The binder, an antibody Fv, covered a patch of helices and connecting loops on an HTH luxR-type domain-containing protein from Anaerolineaceae. This surface mixed charged and polar side chains with hydrophobic ones.

Target sequence: MTQSCLQTTHRNSTLSPAKKTTLTRRQYQCLQLTAAGLTANAIAHRLEISERMVRAHLRDARLRLDARSTAEAVYLALKQNLLE

Starting design: VH: QVQLVQSGAEVKKPGASVKVSCKASGYNILDYSMSWVRQAPGQGIEWMGWINYEDGATNYAQKVQGRVTMTTDRSTSTAYMDLRSLRSDDTAVYYCARLVYPLPGYGTEDDANDVWGQGTTVTVSS VL: DVVMTQSPLSLPVTLGQPASISCRSSQSLLDILGEYLLNWFQQRPGQSPRRLIYKASNRLSGVPDRFSGSGSGTDFTLKISRVEAEDVGFYYCMQDLAYPYTFGGGTKVEIK

Predicted starting complex, target first:
């Protein structure tokens, strides 16, 4: 049902650059759907953005998480409780 | 607070074009797409397509492909739908809408509500 | 295109009684995540459409709990448990699994 942890966990504070573990909404959306098994094309369809933008958001999520690959970004995000 | 305000009614001859505007306010337009639908008098609703403000990507319904162009102007937060080569069966009320689907775990704050424009009546007299 | 067929086309109902609207799609609306991408919209007289239900059974914020959606595969139902005067208008199902997104033909709910 409704995910109450969305309201209280992963809560991001107002950021300076020091909050590198905080995902933007688009980064969260793309990374979460990647973790659920969607391809970039399927994510683009679901979010109504271009596939190029999906790839850009995933790249930016990798940089924010200091991950070397999208798979590692998913892993690190899950370990940090940033995803469901 | 979140609003979509559309341009006024238009009367056109067959073969002309119409450009309907949709001004958004009260939210960050770069985070959402804008959908366009239409409704002929006494008829149901037909999806025309969407445009994304972030990169200008579009997806058009095949029925209007080749006659429709959707554009955005970020500086005025306005979306446009331009329909060319008008026919009498293009007579309809045209709506813009920000339609949002909650994601797993994020279904409450930023994606709570759809927003609809008030509609723009376009009449194409034969 | 995915064809969406609604029934009935007209639904006169007594205040306080239940109403049920059927929607059938020409293909399954199941997505890769195991969700049915079926929506229900309400359009009151003179107003813009309003979405009530997404993913077959999920009410949007602010939608009264007398509205419920159900179904799977190709067959879906919108129920109003106790019809109120404000529920008068047209109801449309819509699929957003496949482009182009398509709507049902509508069901007019009116008080008899």
């Amino acid at each position: 049902m409704t995910q109450s942890c969305l309201q209280t966990t992963h809560r991001n504070s107002t950021l300076s650059p020091a909050k590198k573990t905080t995902l933007t909404r688009r980064q969260y959306q793309c990374l979460q759907l990647t973790a659920a098994g969607l391809t970039a094309n399927a994510i683009a369809h679901r979010l109504e953005i271009s596939e190029r933008m999906v790839r850009a958001h995933l790249r930016d999520a990798r940089l924010r998480l200091d991950a070397r690959s999208t798979a590692e970004a998913v892993y690190l995000a899950l370990k940090q409780n940033l995803l469901e | 607070q979140v609003q979509l305000v559309q341009s006024g009614a238009e009367v056109k001859k067959p073969g002309a074009s119409v450009k309907v505007s949709c001004k958004a306010s009260g939210y960050n337009i770069l985070d959402y797409s804008m959908s366009w639908v239409r409704q002929a008098p006494g008829q149901g609703i037909e999806w025309m397509g969407w445009i994304n403000y972030e990169d200008g990507a579009t997806n058009y319904a095949q029925k209007v492909q080749g006659r429709v162009t959707m554009t955005t102007d970020r500086s005025t937060s306005t979306a446009y739908m331009d329909l060319r080569s008008l026919r009498s069966d293009d007579t309809a009320v045209y709506y813009c809408a920000r339609l949002v689907y909650p994601l797993p775990g994020y279904g409450t704050e930023d994606d709570a509500n759809d927003v609809w424009g008030q509609g723009t009546t376009v009449t194409v007299s034969s | 295109d995915v064809v969406m067929t609604q029934s009935p086309l007209s639904l006169p109902v007594t205040l306080g009684q239940p109403a049920s609207i059927s929607c059938r799609s020409s293909q399954s609306l199941l997505d890769i995540l195991g969700e049915y991408l079926l929506n229900w919209f309400q359009q009151r007289p003179g107003q813009s459409p309003r979405r009530l239900i997404y993913k077959a059974s999920n009410r949007l914020s602010g939608v009264p709990d007398r509205f419920s959606g159900s179904g799977s595969g190709t067959d879906f139902t919108l129920k109003i448990s106790r019809v109120e005067a404000e529920d008068v208008g047209f109801y449309y199902c819509m699929q957003d699994l496949a482009y182009p997104y398509t709507f049902g033909g509508g069901t007019k709910v009116e008080i008899k």

All structures and binding outcomes here were computational estimates, and none was measured. Numbering runs sequentially along each chain. Binder residues are marked VH or VL, and unmarked residues belong to the target.

At the start, VH CDR-H2 lay across Glu48, Ile49, Ser50 and Met53, CDR-H3 met Tyr28 and Gln29, and VL reached Leu38, His45, Arg46 and Glu48. Each variant was compared with the working design, the best one up to that point.

## Variant 1

VH D111G/VL I32L was expected to reduce affinity. VL Ile32 in CDR-L1 had packed against Leu38, a contact the differently branched leucine did not keep. Neither residue at VH 111 touched the target steadily, though glycine may have loosened CDR-H3.

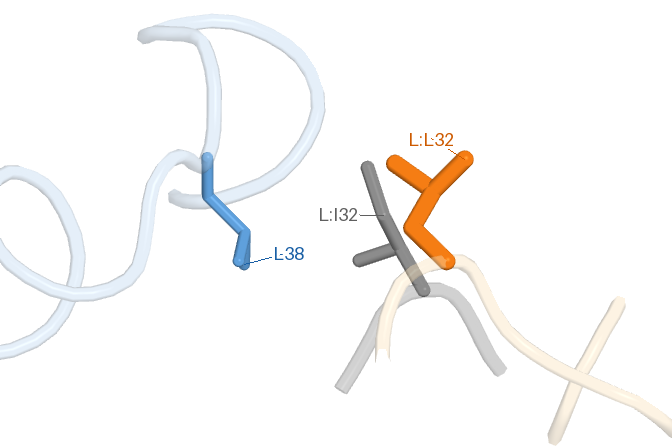
VL I32L beside Leu38, with the old side chain gray, the new one orange and target residues blue. These views use one predicted model apiece and draw its polar contacts as dashes; the text follows the consensus of the predictions, so the two can differ.

## Variant 2

Predicted binding was weaker with VH L103V/G105L in CDR-H3. The valine touched Tyr28 as well as Gln29, while the new leucine found no steady partner. The binder shifted, possibly the real cost, separating VH Trp50 from Ile49 and breaking the backbone hydrogen bond from VL Leu97 to His45.

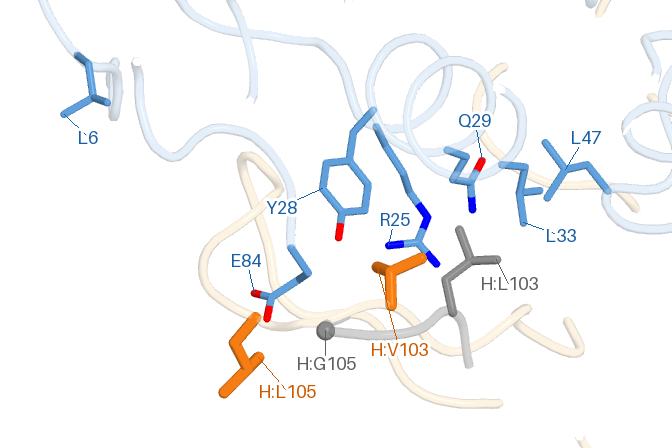
VH L103V/G105L near Tyr28, Gln29 and Glu84.

## Variant 3

VH N52D/D55V was expected to reduce affinity sharply, and no reliable complex could be modelled. In CDR-H2, VH Asn52 had hydrogen-bonded to the Glu48 backbone and VH Asp55 to Ser50. Aspartate lacks asparagine's donor group and valine has no polar side chain, so both bonds were probably forfeited.

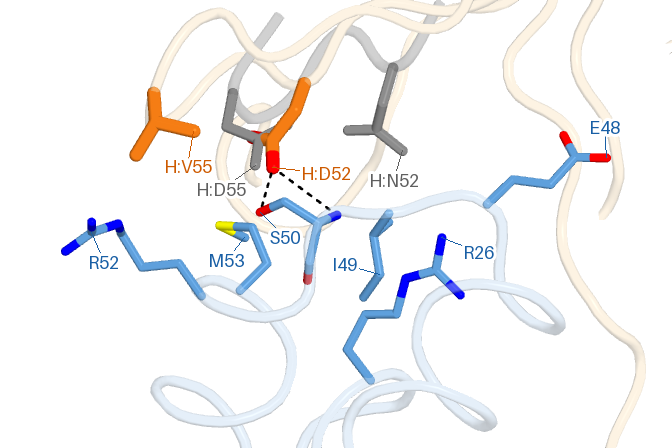
VH N52D/D55V near Glu48, Ile49, Ser50 and Met53.

## Variant 4

With VH D31I/N52K, predicted binding was much weaker. The binder's placement was too uncertain to read contacts. VH Asp31 in CDR-H1 had made a backbone hydrogen bond to Arg26, which isoleucine could in principle retain, whereas a long lysine may have fitted poorly against Glu48 and Ile49.

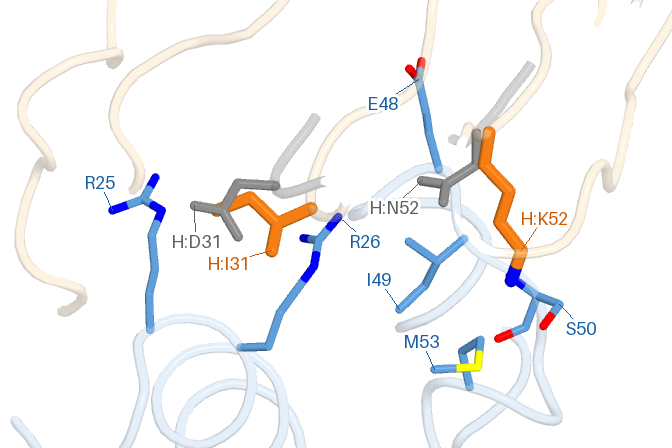
VH D31I/N52K laid onto the earlier pose, near Arg26, Glu48 and Ile49.

## Variant 5

VH Y106F/VL D31P left predicted binding about the same. The CDR-H3 ring moved from Tyr28 to Gln32. VL lost the salt bridge from position 31 to Arg46 and its Ile32 packing on Leu38, but VL Asp96 paired with Arg46 instead, perhaps compensating.

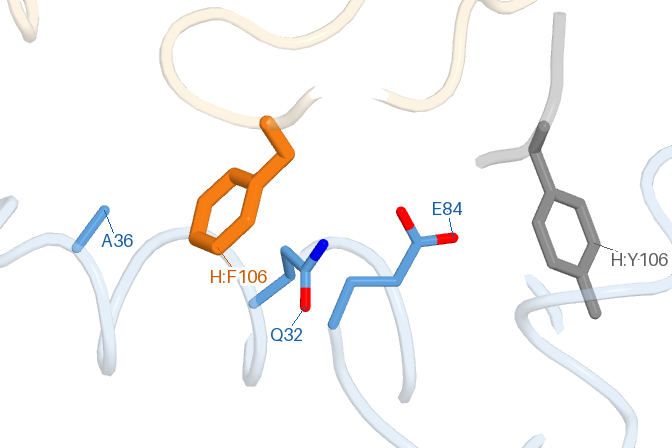
VH Y106F with Gln32, Ala36 and Glu84, the old binder laid onto the new pose.

## Variant 6

VH A57Y/G105I was expected to reduce affinity. The CDR-H2 tyrosine rested on Ser50 as alanine had, and the isoleucine packed against Glu84, which glycine had only grazed. These contacts did not explain the decline.

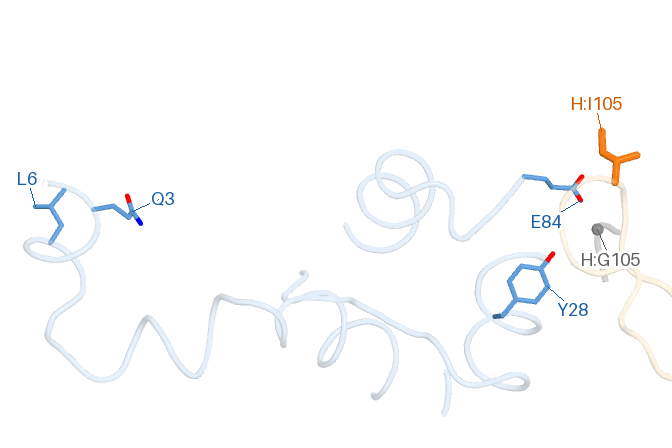
VH G105I near Tyr28 and Glu84.

## Variant 7

Predicted binding hardly changed with VH G105L/D111K. Neither new side chain held a target contact, so even the charge reversal was tolerated here. Because G105L also appeared in variant 2, that earlier loss may have owed more to L103V.

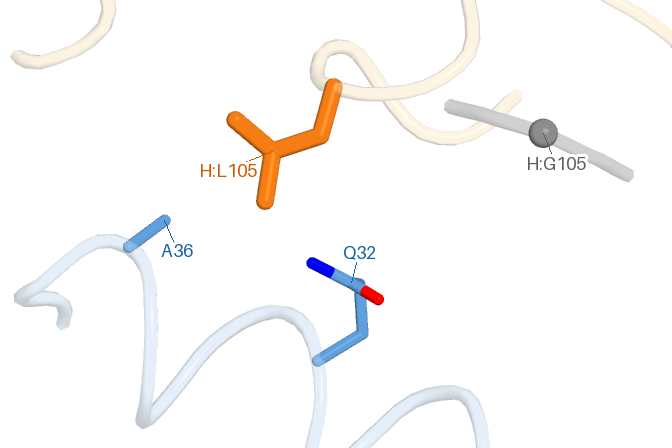
VH G105L with Gln32 and Ala36, the old binder laid onto the new pose.

## Variant 8

VH G105N/VL E35W was expected to leave affinity about level. The asparagine packed on Glu84, while the CDR-L1 tryptophan gave up glutamate's faint contact with Arg46. VH Tyr101 gained packing on Glu48 and VL Leu97 lost its bond to His45, changes that may have offset each other.

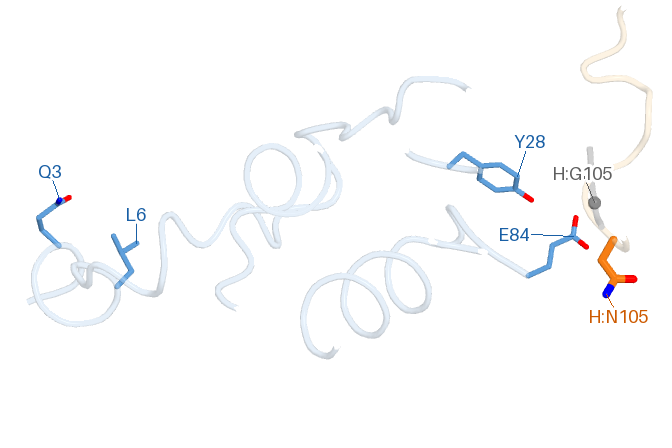
VH G105N near Tyr28 and Glu84.

## Variant 9

VH Y32F/L99R was expected to enhance affinity, and it became the working design. In CDR-H3, VH Leu99 had made no steady contact, but arginine reached Glu48 and formed a salt bridge. In CDR-H1, phenylalanine packed on Arg25, where tyrosine had only brushed Arg26. VH Tyr101 also settled against Leu33 and Leu47, and VH Leu103 against Tyr28. The new charge pair was a plausible cause, though neither replacement was tried alone.

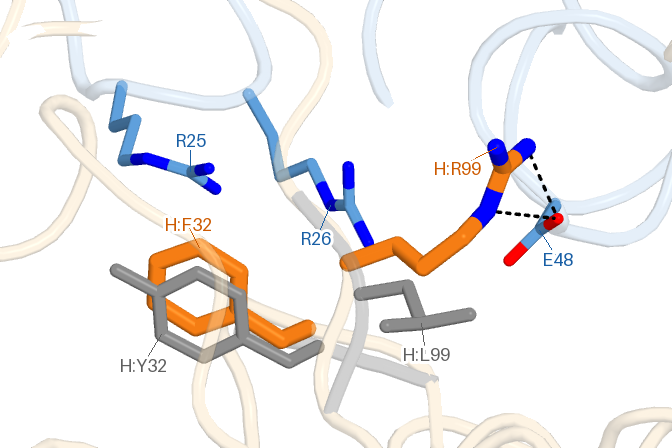
VH Y32F/L99R with Arg25, Arg26 and Glu48.

## Variant 10

Predicted binding was far weaker for VH D31Y/S33K, which gave no dependable docked structure. VH Asp31 had made backbone hydrogen bonds to Arg25 and Arg26, and VH Ser33 had bonded to Glu48. Lysine complemented that acid in charge but may have been too large for serine's place.

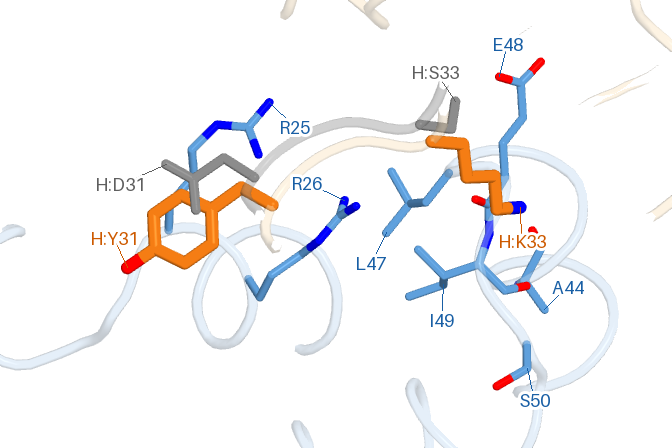
VH D31Y/S33K laid onto the earlier pose, near Arg25, Arg26 and Glu48.

## Variant 11

VH D31L/L103E was expected to reduce affinity greatly. Leucine at VH 31 kept the Arg25 packing and the Arg26 bond, but not the Arg25 bond. VH Leu103 had nestled among Tyr28, Gln29, Gln32 and Leu33, whereas glutamate left that patch for a salt bridge with Arg46. VH Tyr101 also lost Leu33, suggesting that a charge pair was a poor trade for this packing.

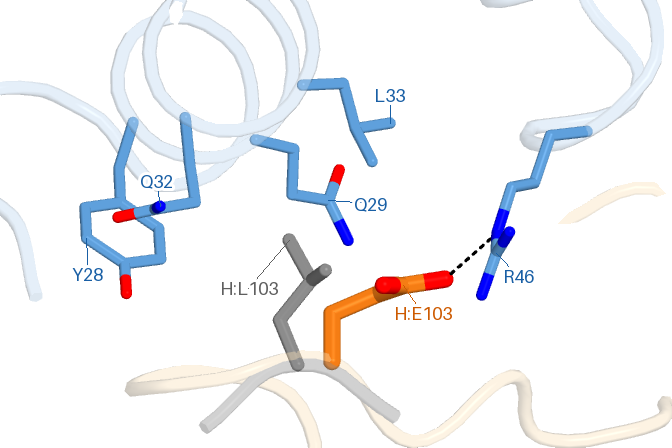
VH L103E with Tyr28, Gln29, Gln32, Leu33 and Arg46.

## Variant 12

With VH D55N/VL Y101D, predicted binding was much weaker and no trustworthy pose emerged. VH Asp55 had bonded to Ser50 and formed a salt bridge with Arg52, which neutral asparagine could not reproduce. In CDR-L3, aspartate displaced a hydrogen-bond partner of Glu48 and may have repelled it.

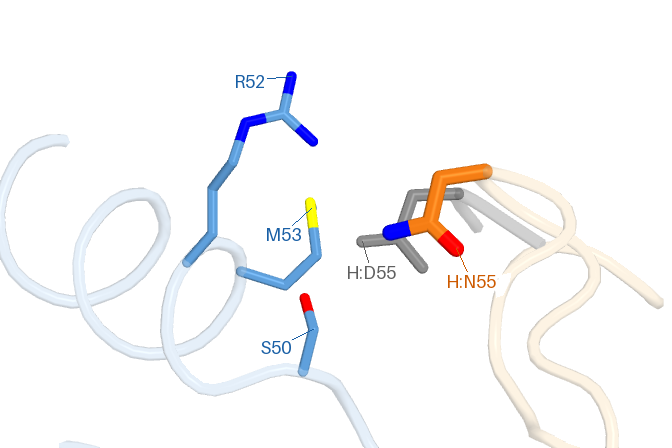
VH D55N laid onto the earlier pose, near Ser50, Arg52 and Met53.

## Variant 13

VH F32W/VL Y99W was expected to reduce affinity. The VH tryptophan still packed on Arg25, although VH Asp31 no longer did. The CDR-L3 tryptophan lost tyrosine's packing on His45. New hydrogen bonds elsewhere apparently did not make up for these losses.

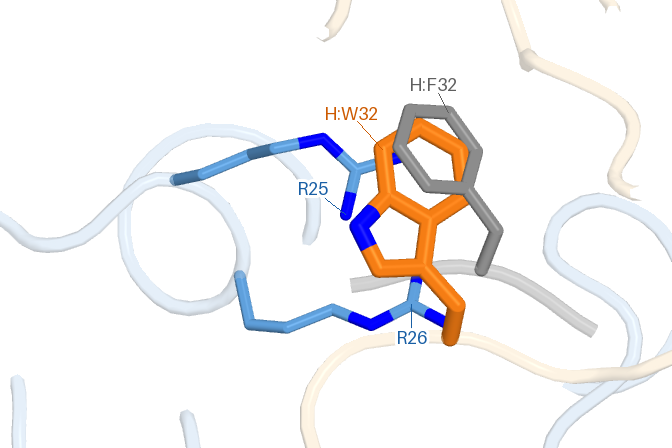
VH F32W beside Arg25 and Arg26.

## Variant 14

VH S33R/N52W gave far weaker predicted binding. Arginine formed a salt bridge with Glu48, and tryptophan spread over Glu48, Ile49 and Ser50 without asparagine's bond to the backbone. The binder shifted, and VH Asp31 and VH Phe32 lost hold of Arg25. The added bulk probably pushed it out of place.

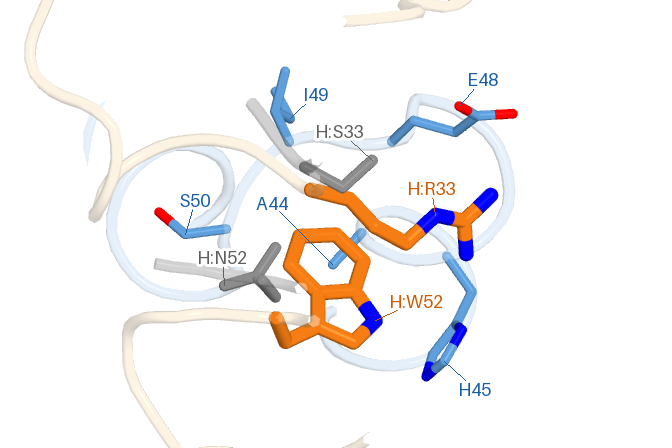
VH S33R/N52W near Glu48, Ile49 and Ser50, the old binder laid onto the new pose.

## Variant 15

Predicted binding was stronger with VH F32Y/VL L97P, which became the working design. The restored tyrosine packed on Arg25 as phenylalanine had, and the CDR-L3 proline kept the backbone hydrogen bond to His45. VL Tyr101 gained packing on Glu48, while VH Asp31 lost its packing on Arg25. Proline may have steadied the loop, but the contacts left the cause unclear.

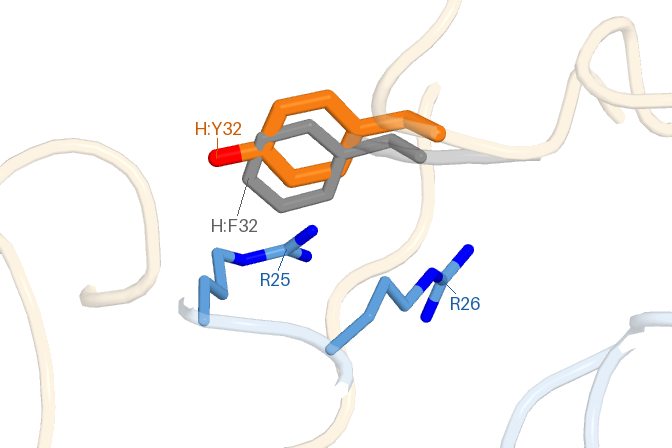
VH F32Y beside Arg25 and Arg26.

## Variant 16

VH D111E/VL Y99K was expected to reduce affinity substantially. VH Asp111 by now formed a salt bridge with Arg25, which the longer glutamate failed to keep. The lysine still touched His45. Bonding around Glu48 rearranged, costing VH Asn52 its backbone partner, and VH Glu54 lost its salt bridge with Arg26, so the damage seemed to spread beyond the replaced sites.

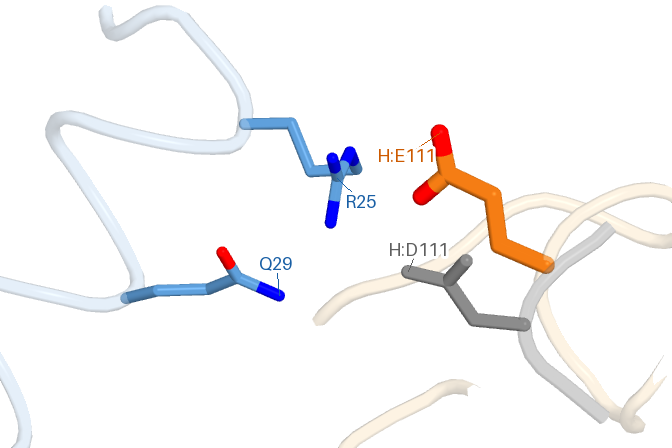
VH D111E near Arg25 and Gln29.

## Variant 17

For VH D111W/VL D31H, predicted binding was weaker. The replacements removed salt bridges to Arg25 and Arg46, respectively: tryptophan made no steady contact and histidine only skimmed Arg46. VH Tyr101 also came away from Leu33, Arg46 and Leu47. Any of these losses could have contributed.

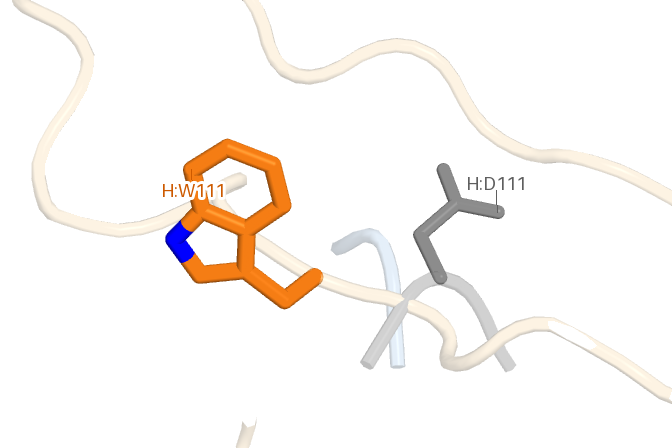
VH D111W, the old binder laid onto the new pose, with no target residue close enough to draw.

## Variant 18

VL D96K/Y101L was expected to reduce affinity markedly. The CDR-L3 lysine kept the His45 bond and added contacts with Arg46 and a salt bridge with Glu48. Leucine, however, could not supply tyrosine's hydrogen bond to Glu48, and VH Asn52 lost both Glu48 and Ile49. Disturbing this network apparently outweighed the new contacts.

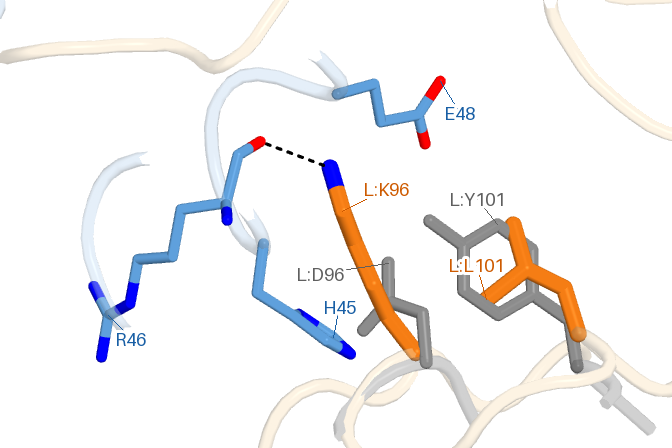
VL D96K/Y101L with His45, Arg46 and Glu48.

## The final design and what the target favored

Variant 15 was the best design overall. It differed from the start only by VH L99R/VL L97P, and its predicted binding was much stronger, with moderate confidence in the modelled interface.

Final design: VH: QVQLVQSGAEVKKPGASVKVSCKASGYNILDYSMSWVRQAPGQGIEWMGWINYEDGATNYAQKVQGRVTMTTDRSTSTAYMDLRSLRSDDTAVYYCARRVYPLPGYGTEDDANDVWGQGTTVTVSS VL: DVVMTQSPLSLPVTLGQPASISCRSSQSLLDILGEYLLNWFQQRPGQSPRRLIYKASNRLSGVPDRFSGSGSGTDFTLKISRVEAEDVGFYYCMQDPAYPYTFGGGTKVEIK

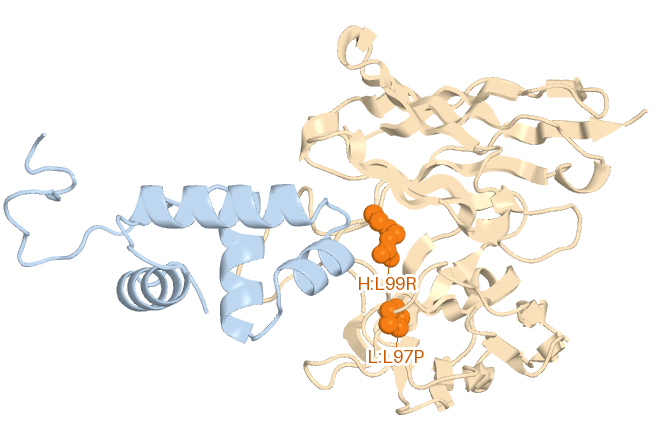
The final complex, with the target pale blue, the binder pale orange and side chains that differ from the start as orange spheres.

Because replacements came in pairs, preferences at single positions remained inferences. The predictions favored surrounding Glu48 with a small hydroxyl at VH 33, an arginine at VH 99 and a tyrosine at VL 101, while VH Asn52 held its backbone. They favored acids facing the target's arginines: VH Asp111 for Arg25, VH Glu54 for Arg26, and VL Asp31 or a nearby acid for Arg46. VH Asp55 suited Ser50, and VH Asp31 bonded through its backbone to Arg25 and Arg26.

The favored packing came from VH Leu103 on Tyr28, Gln29, Gln32 and Leu33, VH Tyr101 on Leu33 and Leu47, and VH Tyr32 on Arg25. At His45, VL Tyr99 packed alongside the backbone bond from VL Pro97.

The predictions argued against bulk at VH 33 or 52, charge at VH 103, and removing the VL 101 tyrosine. Larger side chains at VH 105 brought no evident benefit, and new salt bridges did not rescue variants that disturbed the existing packing and hydrogen bonds.